Designing a minibinder against CheW

The target was the purine-binding chemotaxis protein CheW from Sporomusaceae, possibly a single domain of it. The binding site spanned several strands, their neighbouring loops and the end of a helix.

Target sequence: MVEGSLRSDTILSQIGSRSQAEKIVEIDEKMINFLVFQLGKYLFAFHGSQAREILPFTGITWIPGATALIPGVINVRGDVAAVLDLKQVLSISETGRGVTGGFFVMVREGDGRNGILVDNIVDVVDVPVSANVQLLPTMDERFRRFASSQFEYENKMVTVLDVVWIIEKVNS

Starting binder, 75 residues: SREEKIEAVTDQVLEYAREVAPLFKDVVGDSPDNKTMFLFILLMVFLGNNPEFGVSRDELEEIKRRTIERVRRAQ

Computed backbone of the complex, before any changes:
């Protein structure tokens, strides 16, 4: 190989082509923690940081004249919290396939304490930011106004819900 | 008017709360914070059953403030 043949035009051409073709791929290594749960046949998630704790269903103190959105209250270690039924918010009419009673996901947001009634807790996962994608055109339209993103979990789509937005919409 | 709406909702939610509160003595207890949170839960239930009032976010915050004031004065 003869080095002296690489003059200004040849070197600049090779540098230009190589620099474009060999541009280093930036890999986003950030991970997002999600709590994955089930409502009916659908998978949803909250950001893990939005969940304060998970409690098994132990009953609800029913409010006379309650709406379907707020069927009642619970007491968690001396603190009163509202129970929010997400199936009503998301227009899910199917009964869950989980166990009787389900779970409460106690969330951090709001003036008071809010417990989200879910059918089952599926998993806690770390998802790369690159795998947490924008809402697909094929997603269920009922969920779109409350969803921020989607990701794949065991070959199923999970819809990430905005817990703050849901609480605000229920209160408005 | 806005003022008449705020007063009407405040009055009616407090009446609702007085009627149901005895049923919740065990779950709410004596904690002032719990009594306040329960009152706000009842307000949300009331508004859900009476959407015709059309309460805005700013009006809701004022109703919350007035309901707390009235409960304190009654004590």
């Amino acid at each position: 190989m003869v080095e002296g043949s690489l003059r200004s035009d040849t070197i600049l051409s090779q540098i230009g082509s190589r620099s474009q073709a060999e541009k280093i791929v930036e890999i986003d290594e950030k991970m997002i923690n999600f709590l994955v749960f089930q409502l009916g046949k659908y998978l949803f998630a909250f950001h893990g940081s939005q969940a304060r704790e998970i409690l098994p269903f132990t009953g609800i103190t029913w409010i006379p004249g309650a709406t379907a959105l707020i069927p009642g209250v619970i007491n968690v270690r001396g603190d009163v919290a509202a129970v929010l039924d997400l199936k009503q918010v998301l227009s899910i009419s199917e009964t869950g396939r989980g166990v009787t009673g389900g779970f409460f996901v106690m969330v951090r947001e709001g003036d008071g304490r809010n417990g989200i009634l879910v059918d089952n807790i599926v998993d806690v996962v770390d998802v790369p930011v690159s795998a947490n994608v924008q809402l697909l055109p094929t997603m269920d339209e009922r969920f779109r106004r409350f969803a921020s993103s989607q990701f794949e979990y065991e070959n199923k789509m999970v819809t990430v819900l905005d817990v703050v937005w849901i609480i605000e919409k229920v209160n408005s | 008017s806005r003022e008449e709406k705020i007063e009407a909702v405040t009055d009616q939610v407090l009446e609702y709360a007085r009627e149901v509160a005895p049923l919740f003595k065990d779950v709410v207890g004596d904690s002032p914070d719990n009594k306040t949170m329960f009152l706000f839960i009842l307000l949300m239930v009331f508004l859900g059953n009476n959407p015709e009032f059309g309460v805005s976010r700013d009006e809701l915050e004022e109703i919350k403030r007035r309901t707390i004031e009235r409960v304190r004065r009654a004590q």

All structures and effects on binding described here were inferred by computation, and none was observed experimentally.

At the start, the binder's first helix laid Phe24 against the target loop from Thr61 to Pro64. Its second helix reached target Val80 with Asn34, target Val73 with Ile41 and target Asn171 with Met44. Each trial was made from and compared with the reference, meaning the best design so far.

1. F24W and N34Y together had a strongly negative predicted effect. Binder Phe24 had rested on target Thr61 to Pro64 and Val73, while Asn34 had hydrogen-bonded to the target backbone at Gly78 and Val80. The variant could not be placed reliably. Either larger side chain may have crowded the interface.

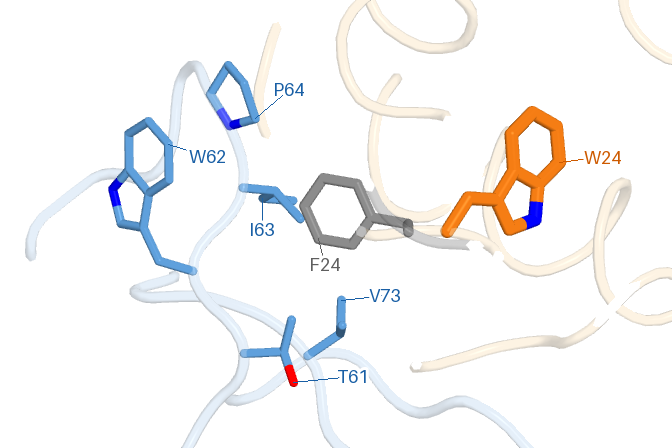
F24W is shown with the old side chain in gray, the new one in orange, and target Thr61 to Pro64 and Val73 in blue. The close-ups each come from a single predicted structure, whose polar contacts are dashed; the text goes by what most predictions agree on, which may be fewer bonds.

2. For V27L with N34K, the predicted effect was negative. In the first helix, Leu27 touched target Asn75 and Val80, but lacked valine's packing on Thr61 and Val73 and its backbone hydrogen bond to Asn75. Binder Lys34 retained only the bond to target Gly78. Lost hydrogen bonds were a plausible cost, although neither substitution was isolated.

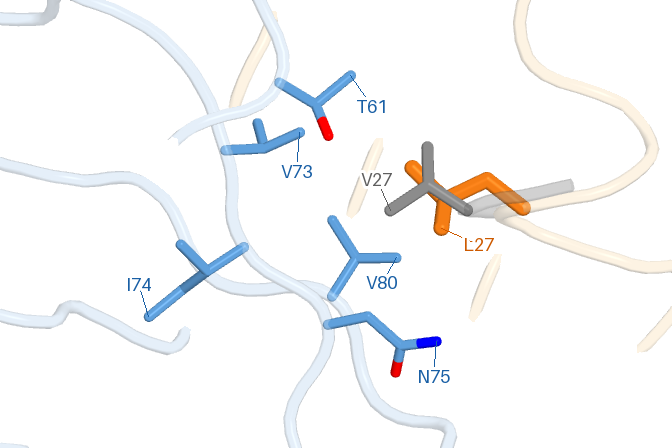
V27L is shown with target Thr61, Val73, Ile74, Asn75 and Val80.

3. M44S gave a positive predicted effect and was carried into the reference. Methionine had leaned against target Asn171, whereas serine hydrogen-bonded to it. A hydroxyl is a natural partner for an amide, which may have helped in this instance.

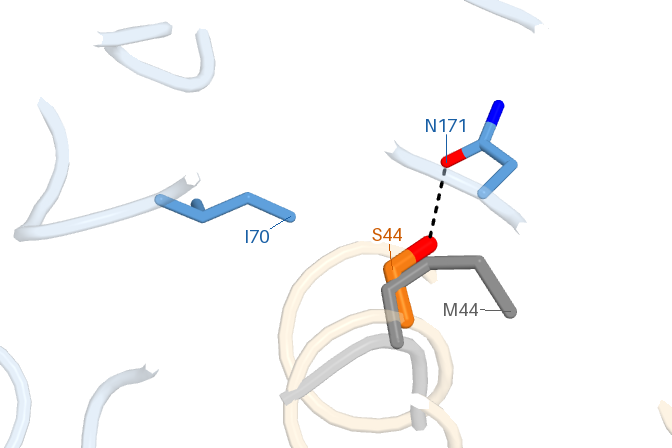
M44S is shown beside target Ile70 and Asn171.

4. The predicted effect of F24N with N34S was strongly negative, and no dependable binding arrangement emerged. Asparagine offered little to replace the ring's nonpolar contact with the target loop. Serine was perhaps too short to match binder Asn34, which in this reference also bonded to target Arg113.

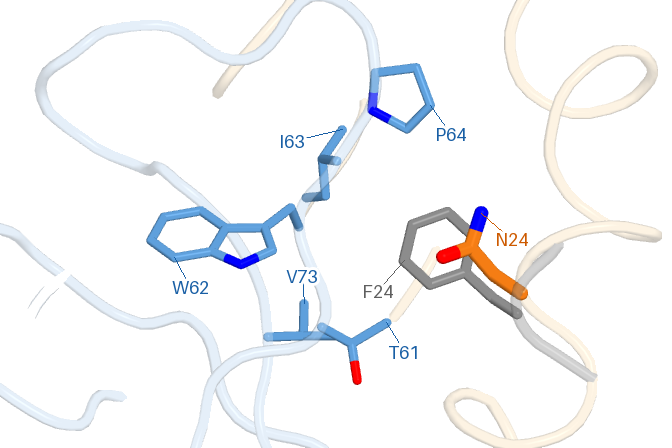
F24N, laid onto the reference pose, is shown with target Thr61 to Pro64 and Val73.

5. K35Q, in the second helix, was strongly negative in its predicted effect. Neither lysine nor glutamine touched the target consistently, so the contacts did not explain the result.

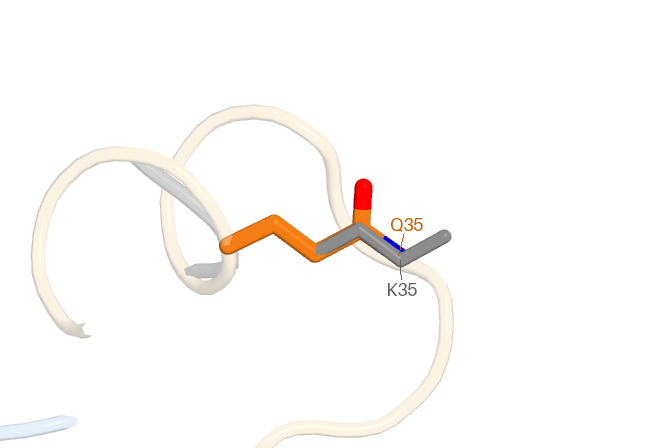
K35Q is shown with no target residue near enough to draw.

6. With F38H, the predicted effect was strongly negative. Phe38, in the binder's second helix, had lain against target Val73, and the histidine variant had no reliable placement. The more polar ring probably suited this hydrophobic spot poorly.

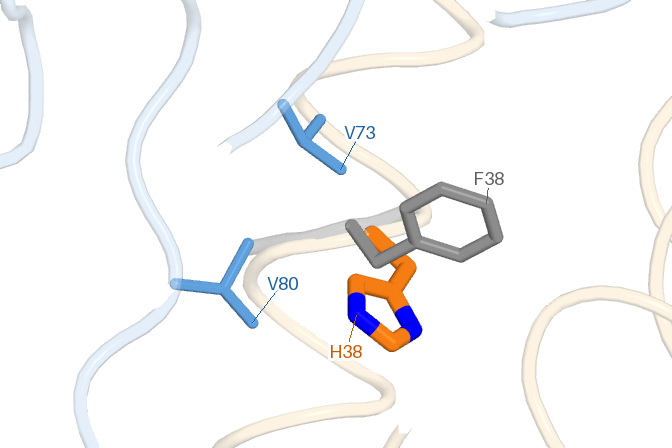
F38H, laid onto the reference pose, is shown with target Val73 and Val80.

7. F38Y also produced a large negative predicted effect, leaving the binder's position uncertain. Tyrosine added only a hydroxyl to the ring that had met target Val73. Taken with histidine, this suggested little tolerance there for a polar group.

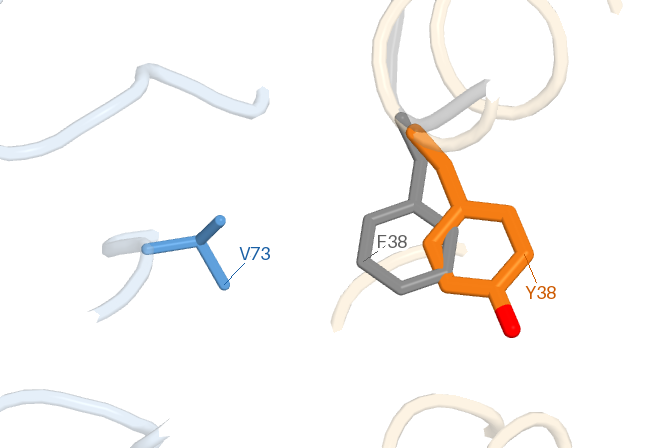
F38Y is shown next to target Val73.

8. Pairing F24Q with N34D had a strongly negative predicted effect, and no trustworthy complex was modelled. Glutamine put an amide where the binder's ring had covered target Ile63 and Pro64. Aspartate could not donate asparagine's side-chain hydrogen bonds and would have brought a like charge near target Asp79. Either could have been responsible.

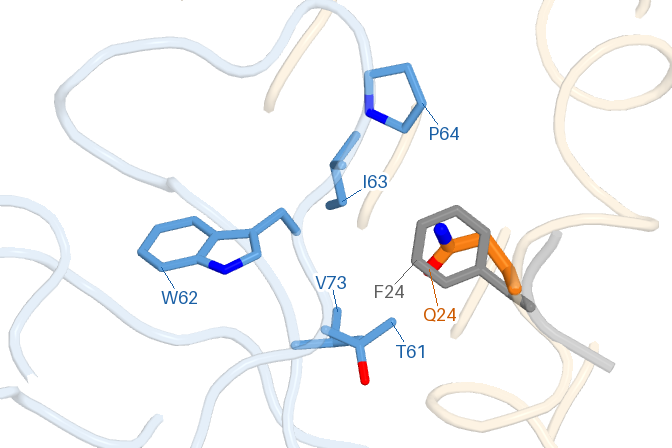
F24Q, laid onto the reference pose, is shown with target Thr61 to Pro64 and Val73.

9. For S44H, the predicted effect was large and negative. Histidine pressed against target Asn171 without serine's hydrogen bond, and a new contact between binder Leu23 and target Pro64 did not compensate. The missing bond may have contributed, though methionine had lacked it too.

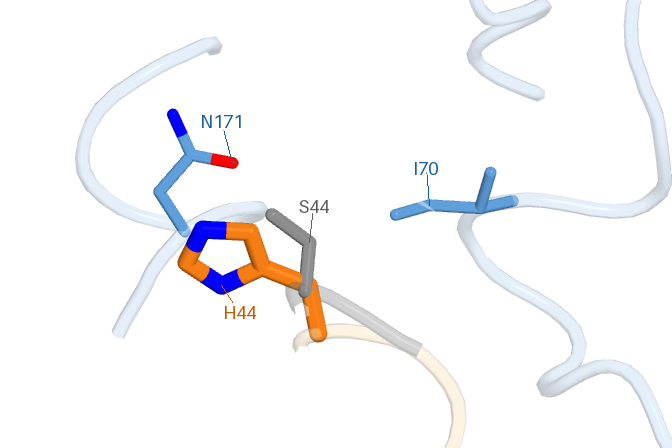
S44H is shown with target Ile70 and Asn171.

10. F24Y alone had a strongly negative predicted effect. Tyrosine gained a hydrogen bond to the backbone of target Trp62 but gave up packing on Ile63 and Val73, and binder Val20 lost touch with target Pro64. Satisfying the hydroxyl seemed to cost more in nonpolar contact than the bond returned.

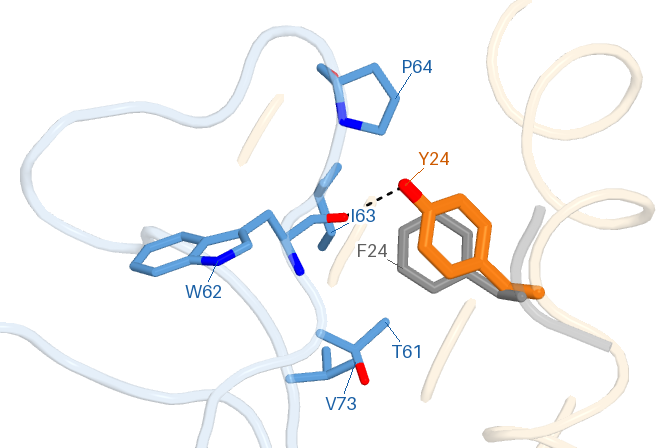
F24Y is shown against target Thr61 to Pro64 and Val73.

11. The predicted effect of D33K was essentially neutral, and the reference stayed unchanged. Asp33, in the binder's second helix, had only grazed target Arg113. Lysine formed a salt bridge with target Asp79, while binder Asn34 lost its bond to Arg113. Gain and loss may have cancelled.

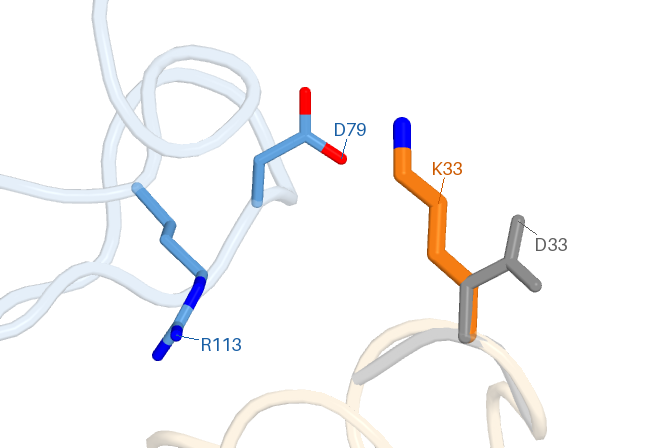
D33K is shown with target Asp79 and Arg113.

12. L42F brought a strongly negative predicted effect. Leu42, in the binder's second helix, had fitted against target Ile63, and the variant could not be positioned with confidence. Both side chains were hydrophobic, so the ring's bulk or shape was the likelier problem.

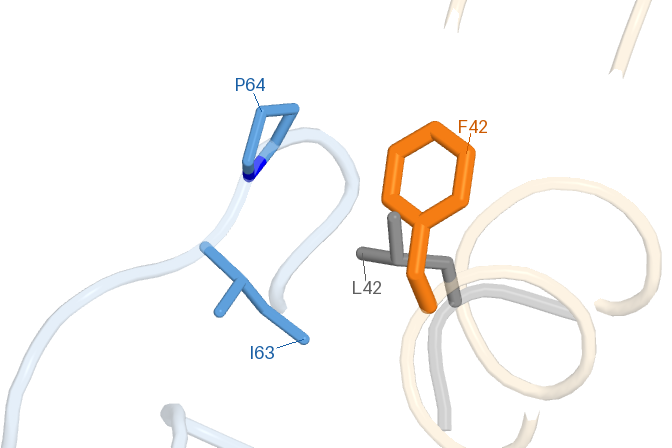
L42F is shown beside target Ile63 and Pro64.

13. M37I and S44Y together had a positive predicted effect, and both entered the reference. Binder Ile37 lay against target Arg113, as methionine had, while Tyr44 replaced serine's hydrogen bond to target Asn171 with packing. That bond was therefore dispensable in this combination. Neither substitution could be credited alone, and the contacts did not reveal why this pair fared better than His44.

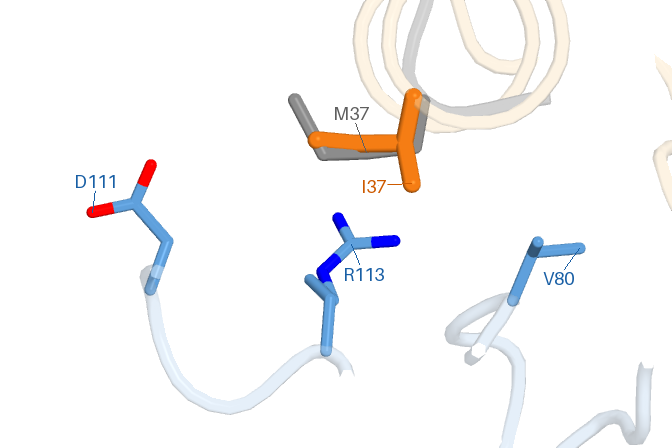
M37I is shown with target Val80, Asp111 and Arg113.

14. For Y16M with N49Q, the predicted effect was strongly negative. Tyr16, in the binder's first helix, had hydrogen-bonded to the backbone of target Pro64, whereas methionine merely brushed Ile63. Binder Gln49 preserved asparagine's bond to the backbone of target Gly65, and binder Ile37 lost contact with target Arg113. Removal of the tyrosine was the more obvious suspect, but it was not tested separately.

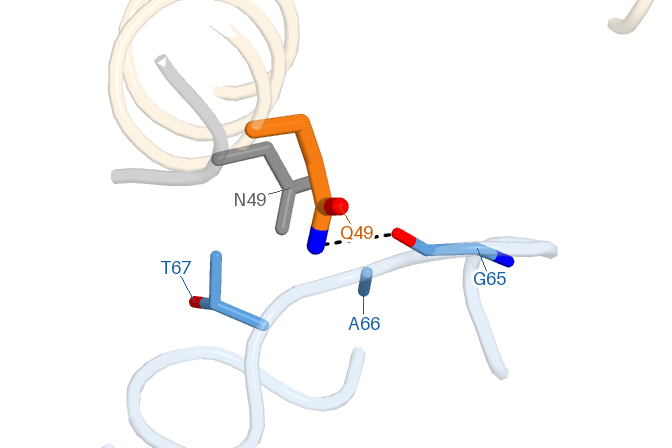
N49Q is shown with target Gly65, Ala66 and Thr67.

15. F24L was positive in its predicted effect and became part of the reference. Leucine held on to target Thr61 and Ile63 while giving up Trp62, Pro64 and Val73, and binder Val27 gained contact with Thr61. A smaller, still hydrophobic side chain may have let the helix settle more comfortably against the loop.

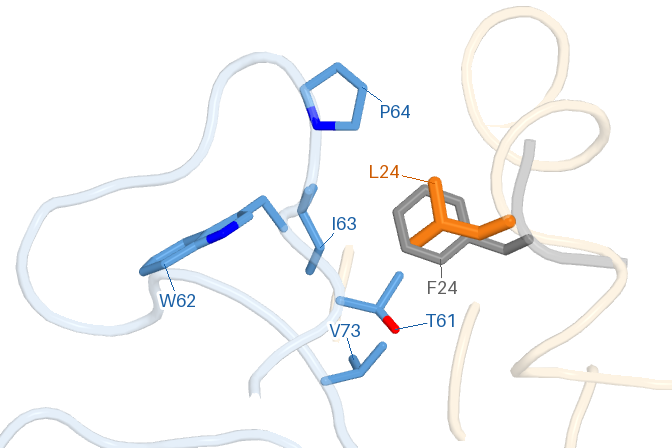
F24L is shown with target Thr61 to Pro64 and Val73.

16. L24A had a large negative predicted effect. Alanine lost leucine's hold on target Thr61 and Ile63 and made no lasting contact. Binder Val20 and Phe38 now reached Ile63, but Leu42 lost it, and binder Val45 lost target Ala66. A methyl group was apparently too small to fill the space.

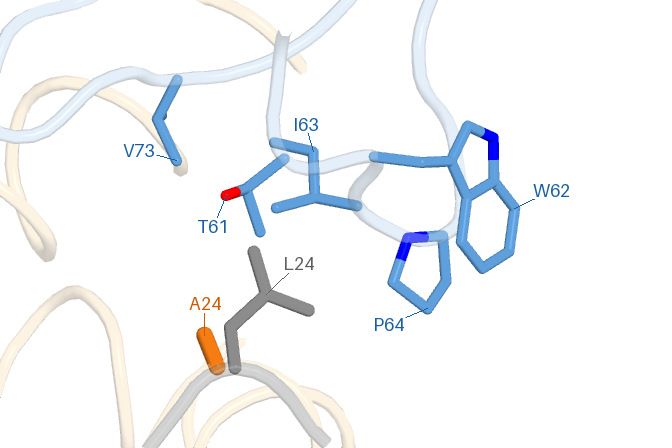
L24A is shown with target Thr61 to Pro64 and Val73.

The best design overall came from trial 15. It carried F24L, M37I and M44Y relative to the start, and their combined predicted effect was strongly positive.

Final binder: SREEKIEAVTDQVLEYAREVAPLLKDVVGDSPDNKTIFLFILLYVFLGNNPEFGVSRDELEEIKRRTIERVRRAQ

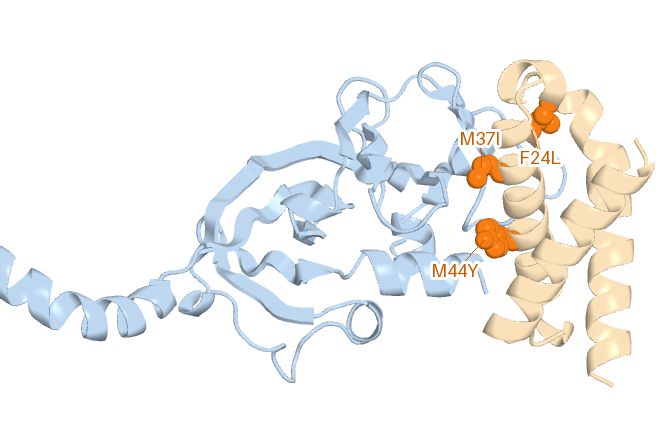
The final complex is shown with the target in pale blue, the binder in pale orange and the side chains that differ from the start as orange spheres.

Against this target, the predictions favored a closely fitted hydrophobic centre. Binder Leu24 and Leu42 met target Ile63, and binder Val27, Phe38 and Ile41 met target Val73, with binder Val20 and Val45 covering nearby loop residues. Position 24 did best with a medium-sized nonpolar side chain, position 38 with an unmodified phenyl ring, and position 42 with leucine.

Around that centre, the favored design hydrogen-bonded to the target backbone through Tyr16, Asn34 and Asn49. Every replacement of these residues fared worse, though always alongside another substitution. Binder Ile37 and Tyr44 were favored as a pair, against target Arg113 and Asn171 respectively.

The predictions argued against alanine or tyrosine at binder position 24, polar rings at 38, phenylalanine at 42 and histidine at 44. They also favored keeping Lys35 over glutamine, even though it made no steady contact with the target.